Student: The target is an enoyl-CoA hydratase/isomerase family protein from the Asgard group, possibly one domain of it: MSESKNFENLKIDFIDEGNYVIVSLNRPNRLNALNNHTLEEISEALESLEVDPRARCVVLRGTKDFTKKPAFSAGADLSERGFPDLDRDNLRHQSHAMYRRHKWYNQIEEFPKPLIAAVDGYALGGGFELVLVCDIIIASKRSTFGFPEIKRGIFPANGGTQRLIRHLGKYKVKELMFFGDHYSAEKMHEWGIVSYLVDDNKFEEFLHEKASWLGNAPTNSLFVIKKAIDYGAQVPLDIGLQFEQMGYAINSTSRDVTEGVSAFLEKRKPEFKGK

The starting design is a 94-residue minibinder: DDDDDDDDDDDDDKKKRRKAIKLFFRMLDRVMRALIRRGDDGSLRRFRVLRRLVRHIMRWFVDDEDTRRFLERRMEDAYKELKERQRERRRRRR

Predicted structure:
């Protein structure tokens, strides 16, 4: 395995029986607050997992070993956001600092395999922004979402305004960001942000079931689905349908396509290998 | 892709891949030509989206560096042509 196992702020768990990997945010005494090094480490871990055949699906979550309250992430670590080579009092340097953080969020979003946000507890501010770059959002009922940035005189500047407006109407987004309130996982599910709302005591079992399903699904087909949706949504329908057809053509080289068709014709369960 | 040295069905896989890459290229070329013919600001933005998608697909499915380089060059040439058509369209509107 790669050098990714030496992360300072992450814990990596290979779930071999499900062909998926859990990337846990591991600063539990800080409610998994996101500093620049943590964002960099997530991007590095995903880059390594991109080519690892044991990772056919990746789960991003907060560590289960919390010391106070469960959290995915309570937001940006305002005390540790600096870059050593940038001056916090220089406006051009601050603009460049945001550019660097945006690059990490964009890299995480572009991960070529399915990425599940498994939210148990707080998902606030930059933590909520990290959830928004994932493909599927599973939340326990005890989970809490929100953008409290306004209470500190700042705003969601790691893509939250832009990713959320593309999913919700402007009035719900403004409500979330103008008042800095916390929202229940049930409300986020009602609004269509949370894909699966799960009882707290069934969260881990449900997560394993969904991640294992993706871990045994045809990985090349999942890649094509993800990219066709994400890039197709940025263009008119007729161009998006061409993106879909291009993906279909190249995916026809995948062994899993042959296996799926053969298994169907032979009336057996397919055994996808991710190739 | 599998290694070349140990699998009897490798020839079928390679033939299938070549056909799929050729089809992919024809589809890409058709979309690029359509965007060039239109030549407006919307076409330029859509070309950039197409280019990012194609780069992800090439990274994921295409191991052959010469094929990737060829496709990248074709996209670069098409992008330059599209920018010229956009400039010409702007001048005509003045």

Where do they meet?

Tutor: The binder's first two helices lie against a mostly helical target surface. Nonpolar target residues such as F223, F243, M246 and I250 sit among polar ones such as E110, N220 and R255. All structures and binding effects here are computed, and none is measured.

Student: The binder's L23 touches target A249, W60 lies against P112, K113, T219 and F223 and hydrogen-bonds to N220, and F61 meets N220, F223, V224, I250 and N251. L23F, W60M and F61L together: keep or toss, binding-wise?

Tutor: Toss; predicted binding worsens greatly, and no reliable bound arrangement emerges. Removing two neighboring aromatic side chains probably costs considerable packing, though the three substitutions can't be judged separately.

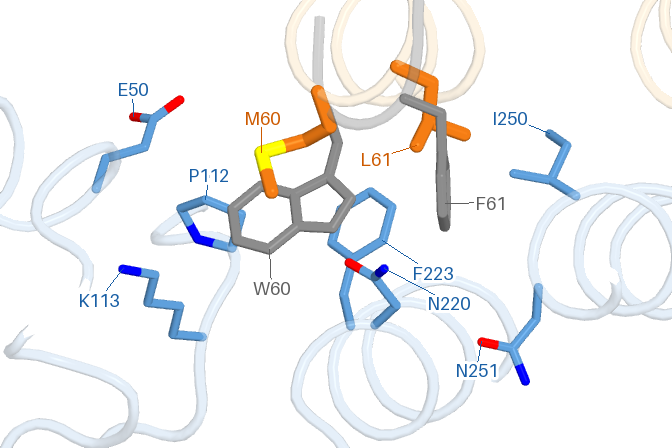
W60M and F61L near target P112, N220, F223 and I250, with old side chains gray, new ones orange and target residues blue. Each close-up shows one of several predicted models, with close polar atoms joined by dashes; the description keeps to bonds found in a majority of the models.

Student: Does W60R alone, at that site between target P112 and F223, make the association less stable?

Tutor: Yes, it is predicted to become much less stable. Arginine retains the N220 hydrogen bond and the F223 contact but loses P112, K113 and T219. A flexible, charged chain seems a poor replacement for tryptophan's broad ring system.

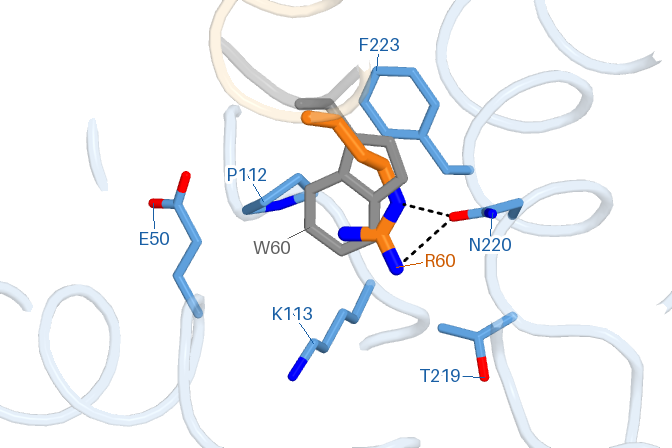
W60R near target P112, K113, N220 and F223.

Student: The binder's F24 touches target M246 and I250, while I57 and F61 also meet I250. True or false: F24Y, I57L and F61K together would boost affinity.

Tutor: False; predicted affinity falls sharply, and the binder's placement becomes uncertain. Putting lysine's charge into F61's largely nonpolar surroundings is a plausible cause, but this variant doesn't isolate it.

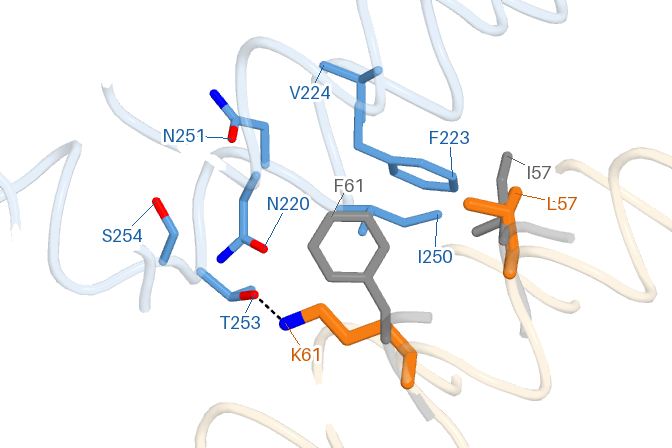
F61K and I57L near target F223, V224 and I250.

Student: The binder's A20 grazes target A249, I250, S252 and T253, and I21 grazes I250. H56 contacts E110, K227 and Y231, hydrogen-bonding to the last. Say what A20D, I21A and H56Y do to the interaction.

Tutor: They loosen it severely in the prediction, leaving no dependable complex. Aspartate may bring charge too close to the target, or tyrosine may crowd its neighbors. Either is only a guess.

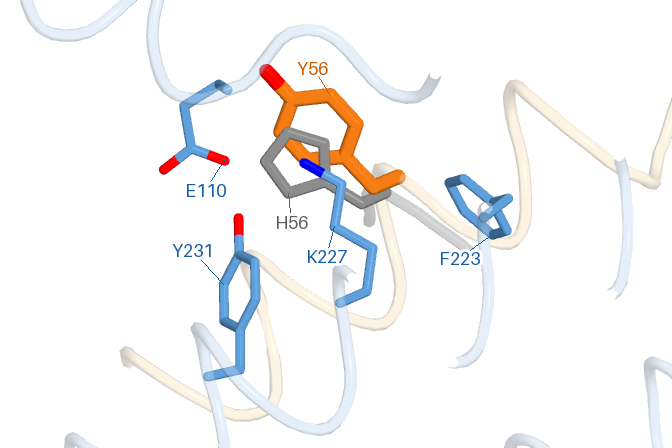
H56Y near target E110, K227 and Y231.

Student: Back to W60, with its broad contact and its bond to target N220. W60Q: keep or toss?

Tutor: Toss; modelled binding is far worse. Glutamine, like arginine, holds on to N220 and F223 while giving up P112, K113 and T219. The binder's D13 also loses its salt bridge to R255. Since glutamine is neutral, missing ring surface explains both results better than charge does.

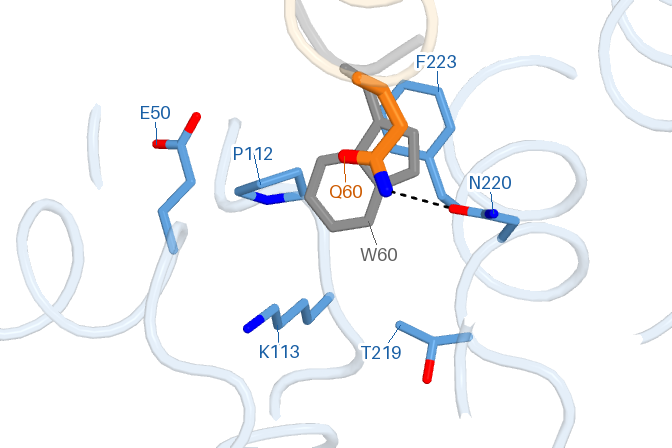
W60Q near target P112, T219, N220 and F223.

Student: The binder's D2 has no lasting target contact, L53 rests against K227, Y231 and F243, and F61 sits by V224 and I250. Do D2N, L53I and F61Y make the association less stable?

Tutor: Yes, far less stable by prediction, with no trustworthy placement. The changes look mild, but isoleucine branches closer to the backbone than leucine, and tyrosine adds a hydroxyl that needs room and a partner. Either could upset a close fit.

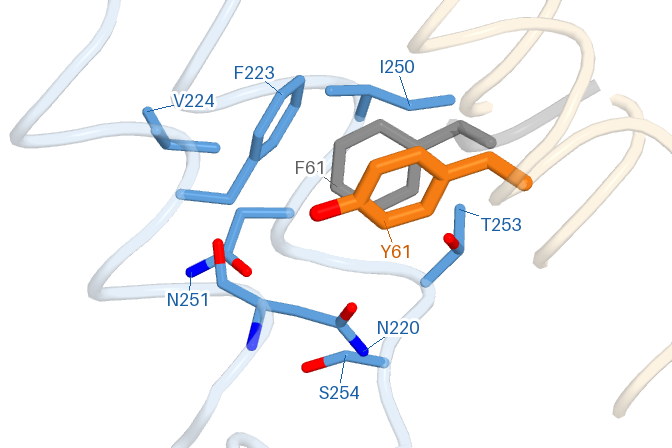
F61Y near target N220, V224, I250 and N251.

Student: R46, on the binder's second helix, lies along target V235, P236 and I239. True or false: R46S would boost affinity.

Tutor: True, predicted affinity goes up, and this becomes the baseline. Serine touches only V235, while the binder's L35 now reaches I239 and M27 loses A249. Removing a long, charged chain may let this nonpolar patch settle against leucine instead.

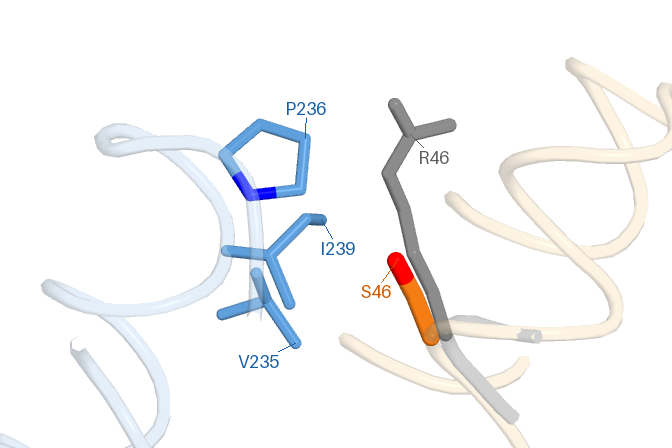
R46S near target V235, P236 and I239.

Student: In this baseline, W60 still spans target P112 and F223. Say what W60P does to the interaction.

Tutor: It is predicted to loosen it greatly. Proline makes no lasting target contact, and neighboring F61 loses V224. Besides removing the aromatic surface, proline lacks a backbone NH and may distort the helix.

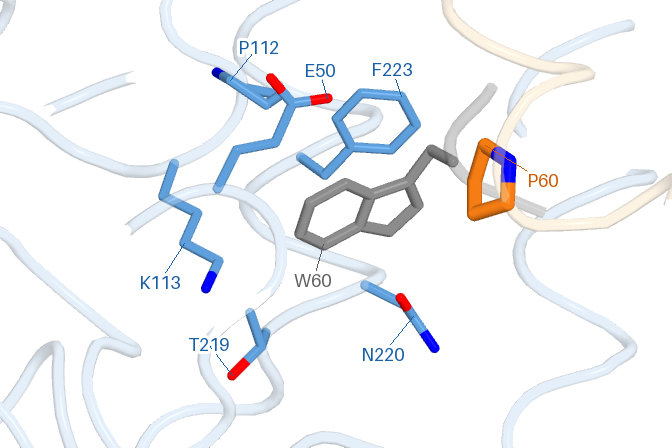
W60P near target P112, K113, N220 and F223.

Student: R17, on the binder's first helix, leans against target T253. R17K: keep or toss?

Tutor: Either. Predicted binding is essentially unaffected, so the baseline stays. Lysine makes the same contact, suggesting that arginine's particular head group matters little here.

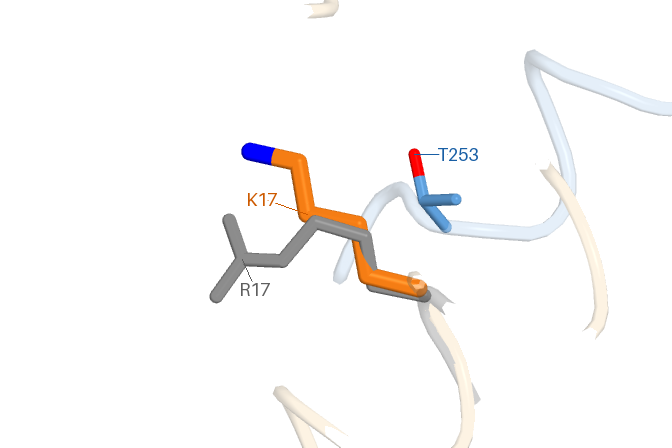
R17K beside target T253.

Student: The binder's R17 touches target T253, L23 touches A249, and R59 forms a salt bridge with E50. Do R17H, L23A and R59M make the association less stable?

Tutor: No, computed stability is about the same, and the baseline stands. Histidine and alanine only brush their partners, and methionine loses the salt bridge. These contacts appear dispensable, perhaps because water competes with exposed charge pairs.

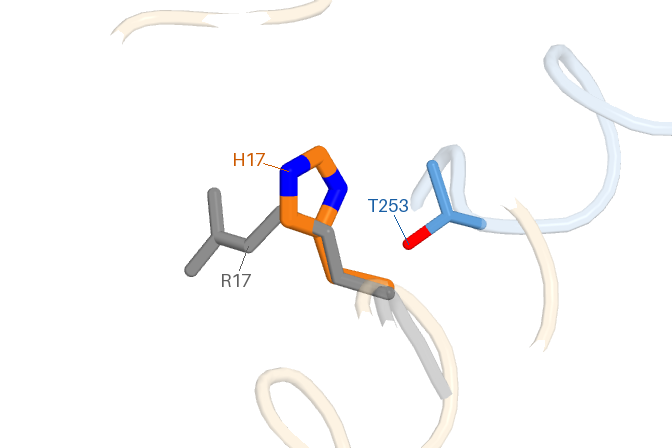
R17H beside target T253.

Student: True or false: with R46S in place, W60R would boost affinity by replacing the ring that covers target P112, K113, T219 and F223.

Tutor: False; predicted affinity goes down, plainly though less steeply than before. Arginine again keeps only N220 and F223. The binder's H56 and I57 pick up contact with F223, but F61 loses V224, and the tryptophan's coverage apparently isn't made up.

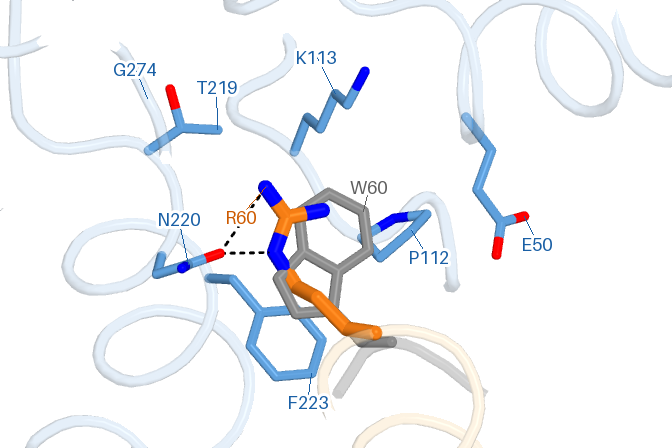
W60R near target P112, T219, N220 and F223.

Student: The binder's D13 forms a salt bridge with target R255. Say what D13E does to the interaction.

Tutor: Nothing notable; the predicted interaction holds, and D13 stays. The longer glutamate scarcely reaches R255, and the binder's L28 slips off M246. This salt bridge, too, seems to contribute little.

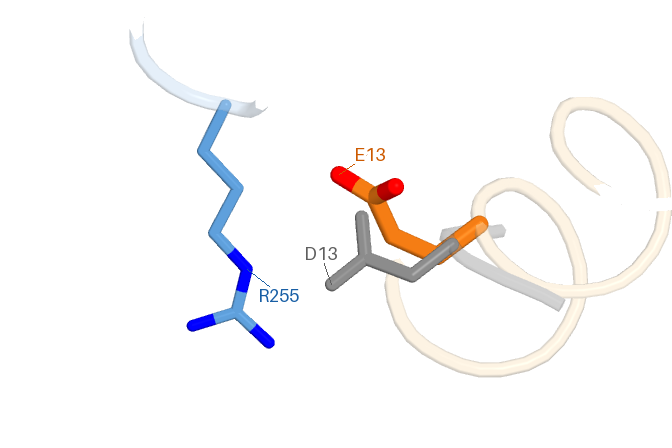
D13E beside target R255.

Student: The binder's G42 has no lasting contact, and L53 meets target K227, Y231 and F243. H56 lies against K227 and now hydrogen-bonds to both E110 and Y231. G42Q, L53F and H56A: keep or toss?

Tutor: Keep; predicted binding improves, and all three enter the baseline. Glutamine reaches P236, phenylalanine keeps leucine's partners, and alanine touches only K227. The binder's R17 also gains a hydrogen bond to T253. A larger ring may fill the space by Y231 and F243 better, with alanine making room, while glutamine favors a helix more than glycine does. The credit belongs to the set.

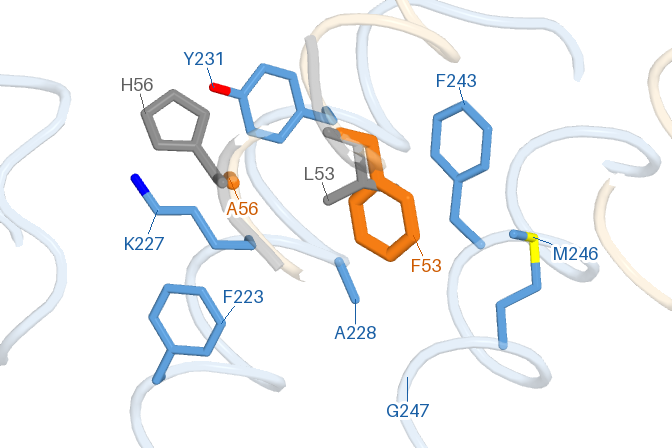
L53F and H56A near target K227, Y231 and F243.

Student: Now the binder's F24 touches target M246, I57 touches F223 and I250, and R93, on the third helix, has no steady partner. Do F24L, I57L and R93Q make the association less stable?

Tutor: No, predicted stability is about the same, so they aren't carried forward. L24 keeps M246, L57 trades F223 for M246 and G247 while retaining I250, and Q93 stays unengaged. Leucine seems adequate at both interface positions, which points to F24Y or F61K in the earlier variant containing I57L.

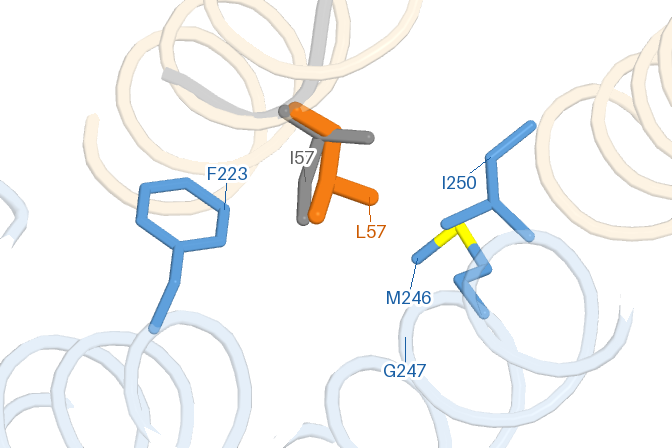
I57L near target F223, M246, G247 and I250.

Student: The binder's V31 rests against target Q242. True or false: V31T would boost affinity.

Tutor: False; predicted affinity stays level, and the baseline is unchanged. Threonine has nearly valine's shape and keeps the contact, its hydroxyl probably tolerated beside a polar glutamine. Elsewhere, the binder's K16 gains hydrogen bonds to T258 and the S252 backbone, while R17 loses its bond to T253.

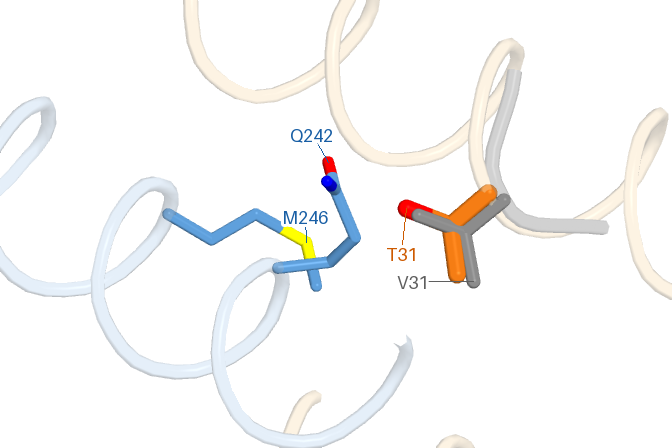
V31T near target Q242 and M246.

Student: The binder's A20 skims target A249, I250 and T253, while R51 and R74 make no lasting contact. Say what A20G, R51K and R74D do to the interaction.

Tutor: Nothing notable; the modelled interaction holds, and the baseline stays. Glycine only brushes T253, and K51 and D74 remain unengaged. The binder's K16 bonds to T258 and D13 leans against R255, without evident benefit. Alanine's methyl group seems to add little here.

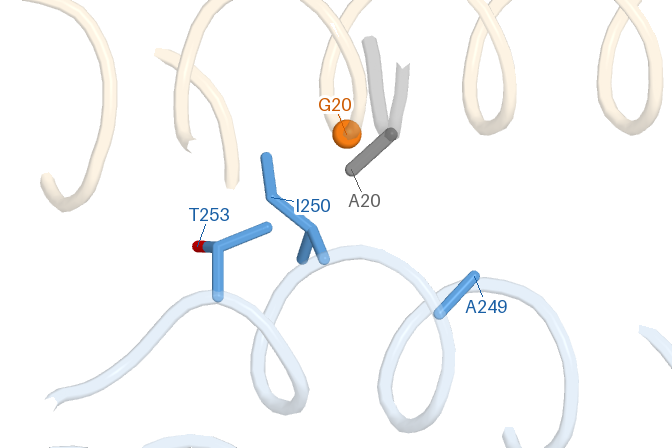
A20G near target A249, I250 and T253.

Student: Which design comes out best overall?

Tutor: The one carrying R46S, G42Q, L53F and H56A. It is predicted to bind far better than the start, with a confidently modelled interface: DDDDDDDDDDDDDKKKRRKAIKLFFRMLDRVMRALIRRGDDQSLRSFRVLRRFVRAIMRWFVDDEDTRRFLERRMEDAYKELKERQRERRRRRR

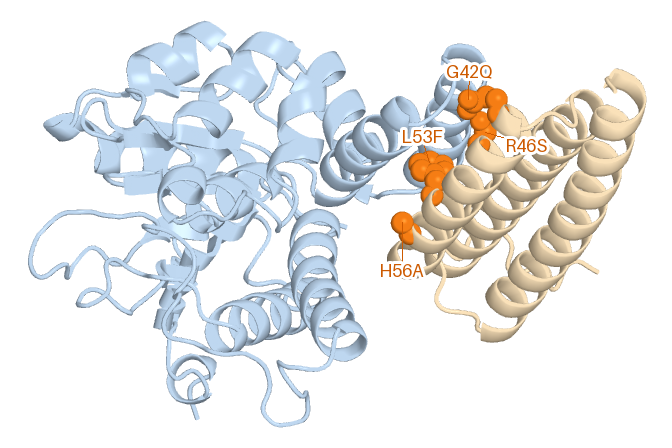
The final complex, with the target pale blue, the binder pale orange and side chains that differ from the start as orange spheres.

Student: So what does this target want from a binder?

Tutor: The predictions most clearly favor tryptophan at binder position 60, covering target P112, K113, T219 and F223 while bonding to N220. Arginine, glutamine and proline all fall short. They also favor retaining F61 by V224 and I250, although its replacements only ever come with other substitutions.

Around these, the favored design sets nonpolar side chains against the target's F243, M246 and I250, using binder positions 24, 27, 28, 49, 50, 53 and 57. Leucine appears acceptable at 24 and 57. Small serine is preferred to arginine at 46, and F53, A56 and Q42 are favored as a group.

Binder positions 13, 17, 31 and 59 look more forgiving, and extra polar contacts from K16 bring no clear predicted gain. Above all, avoid trading the aromatic surface at 60 for a side chain that keeps the hydrogen bond but covers less of the target.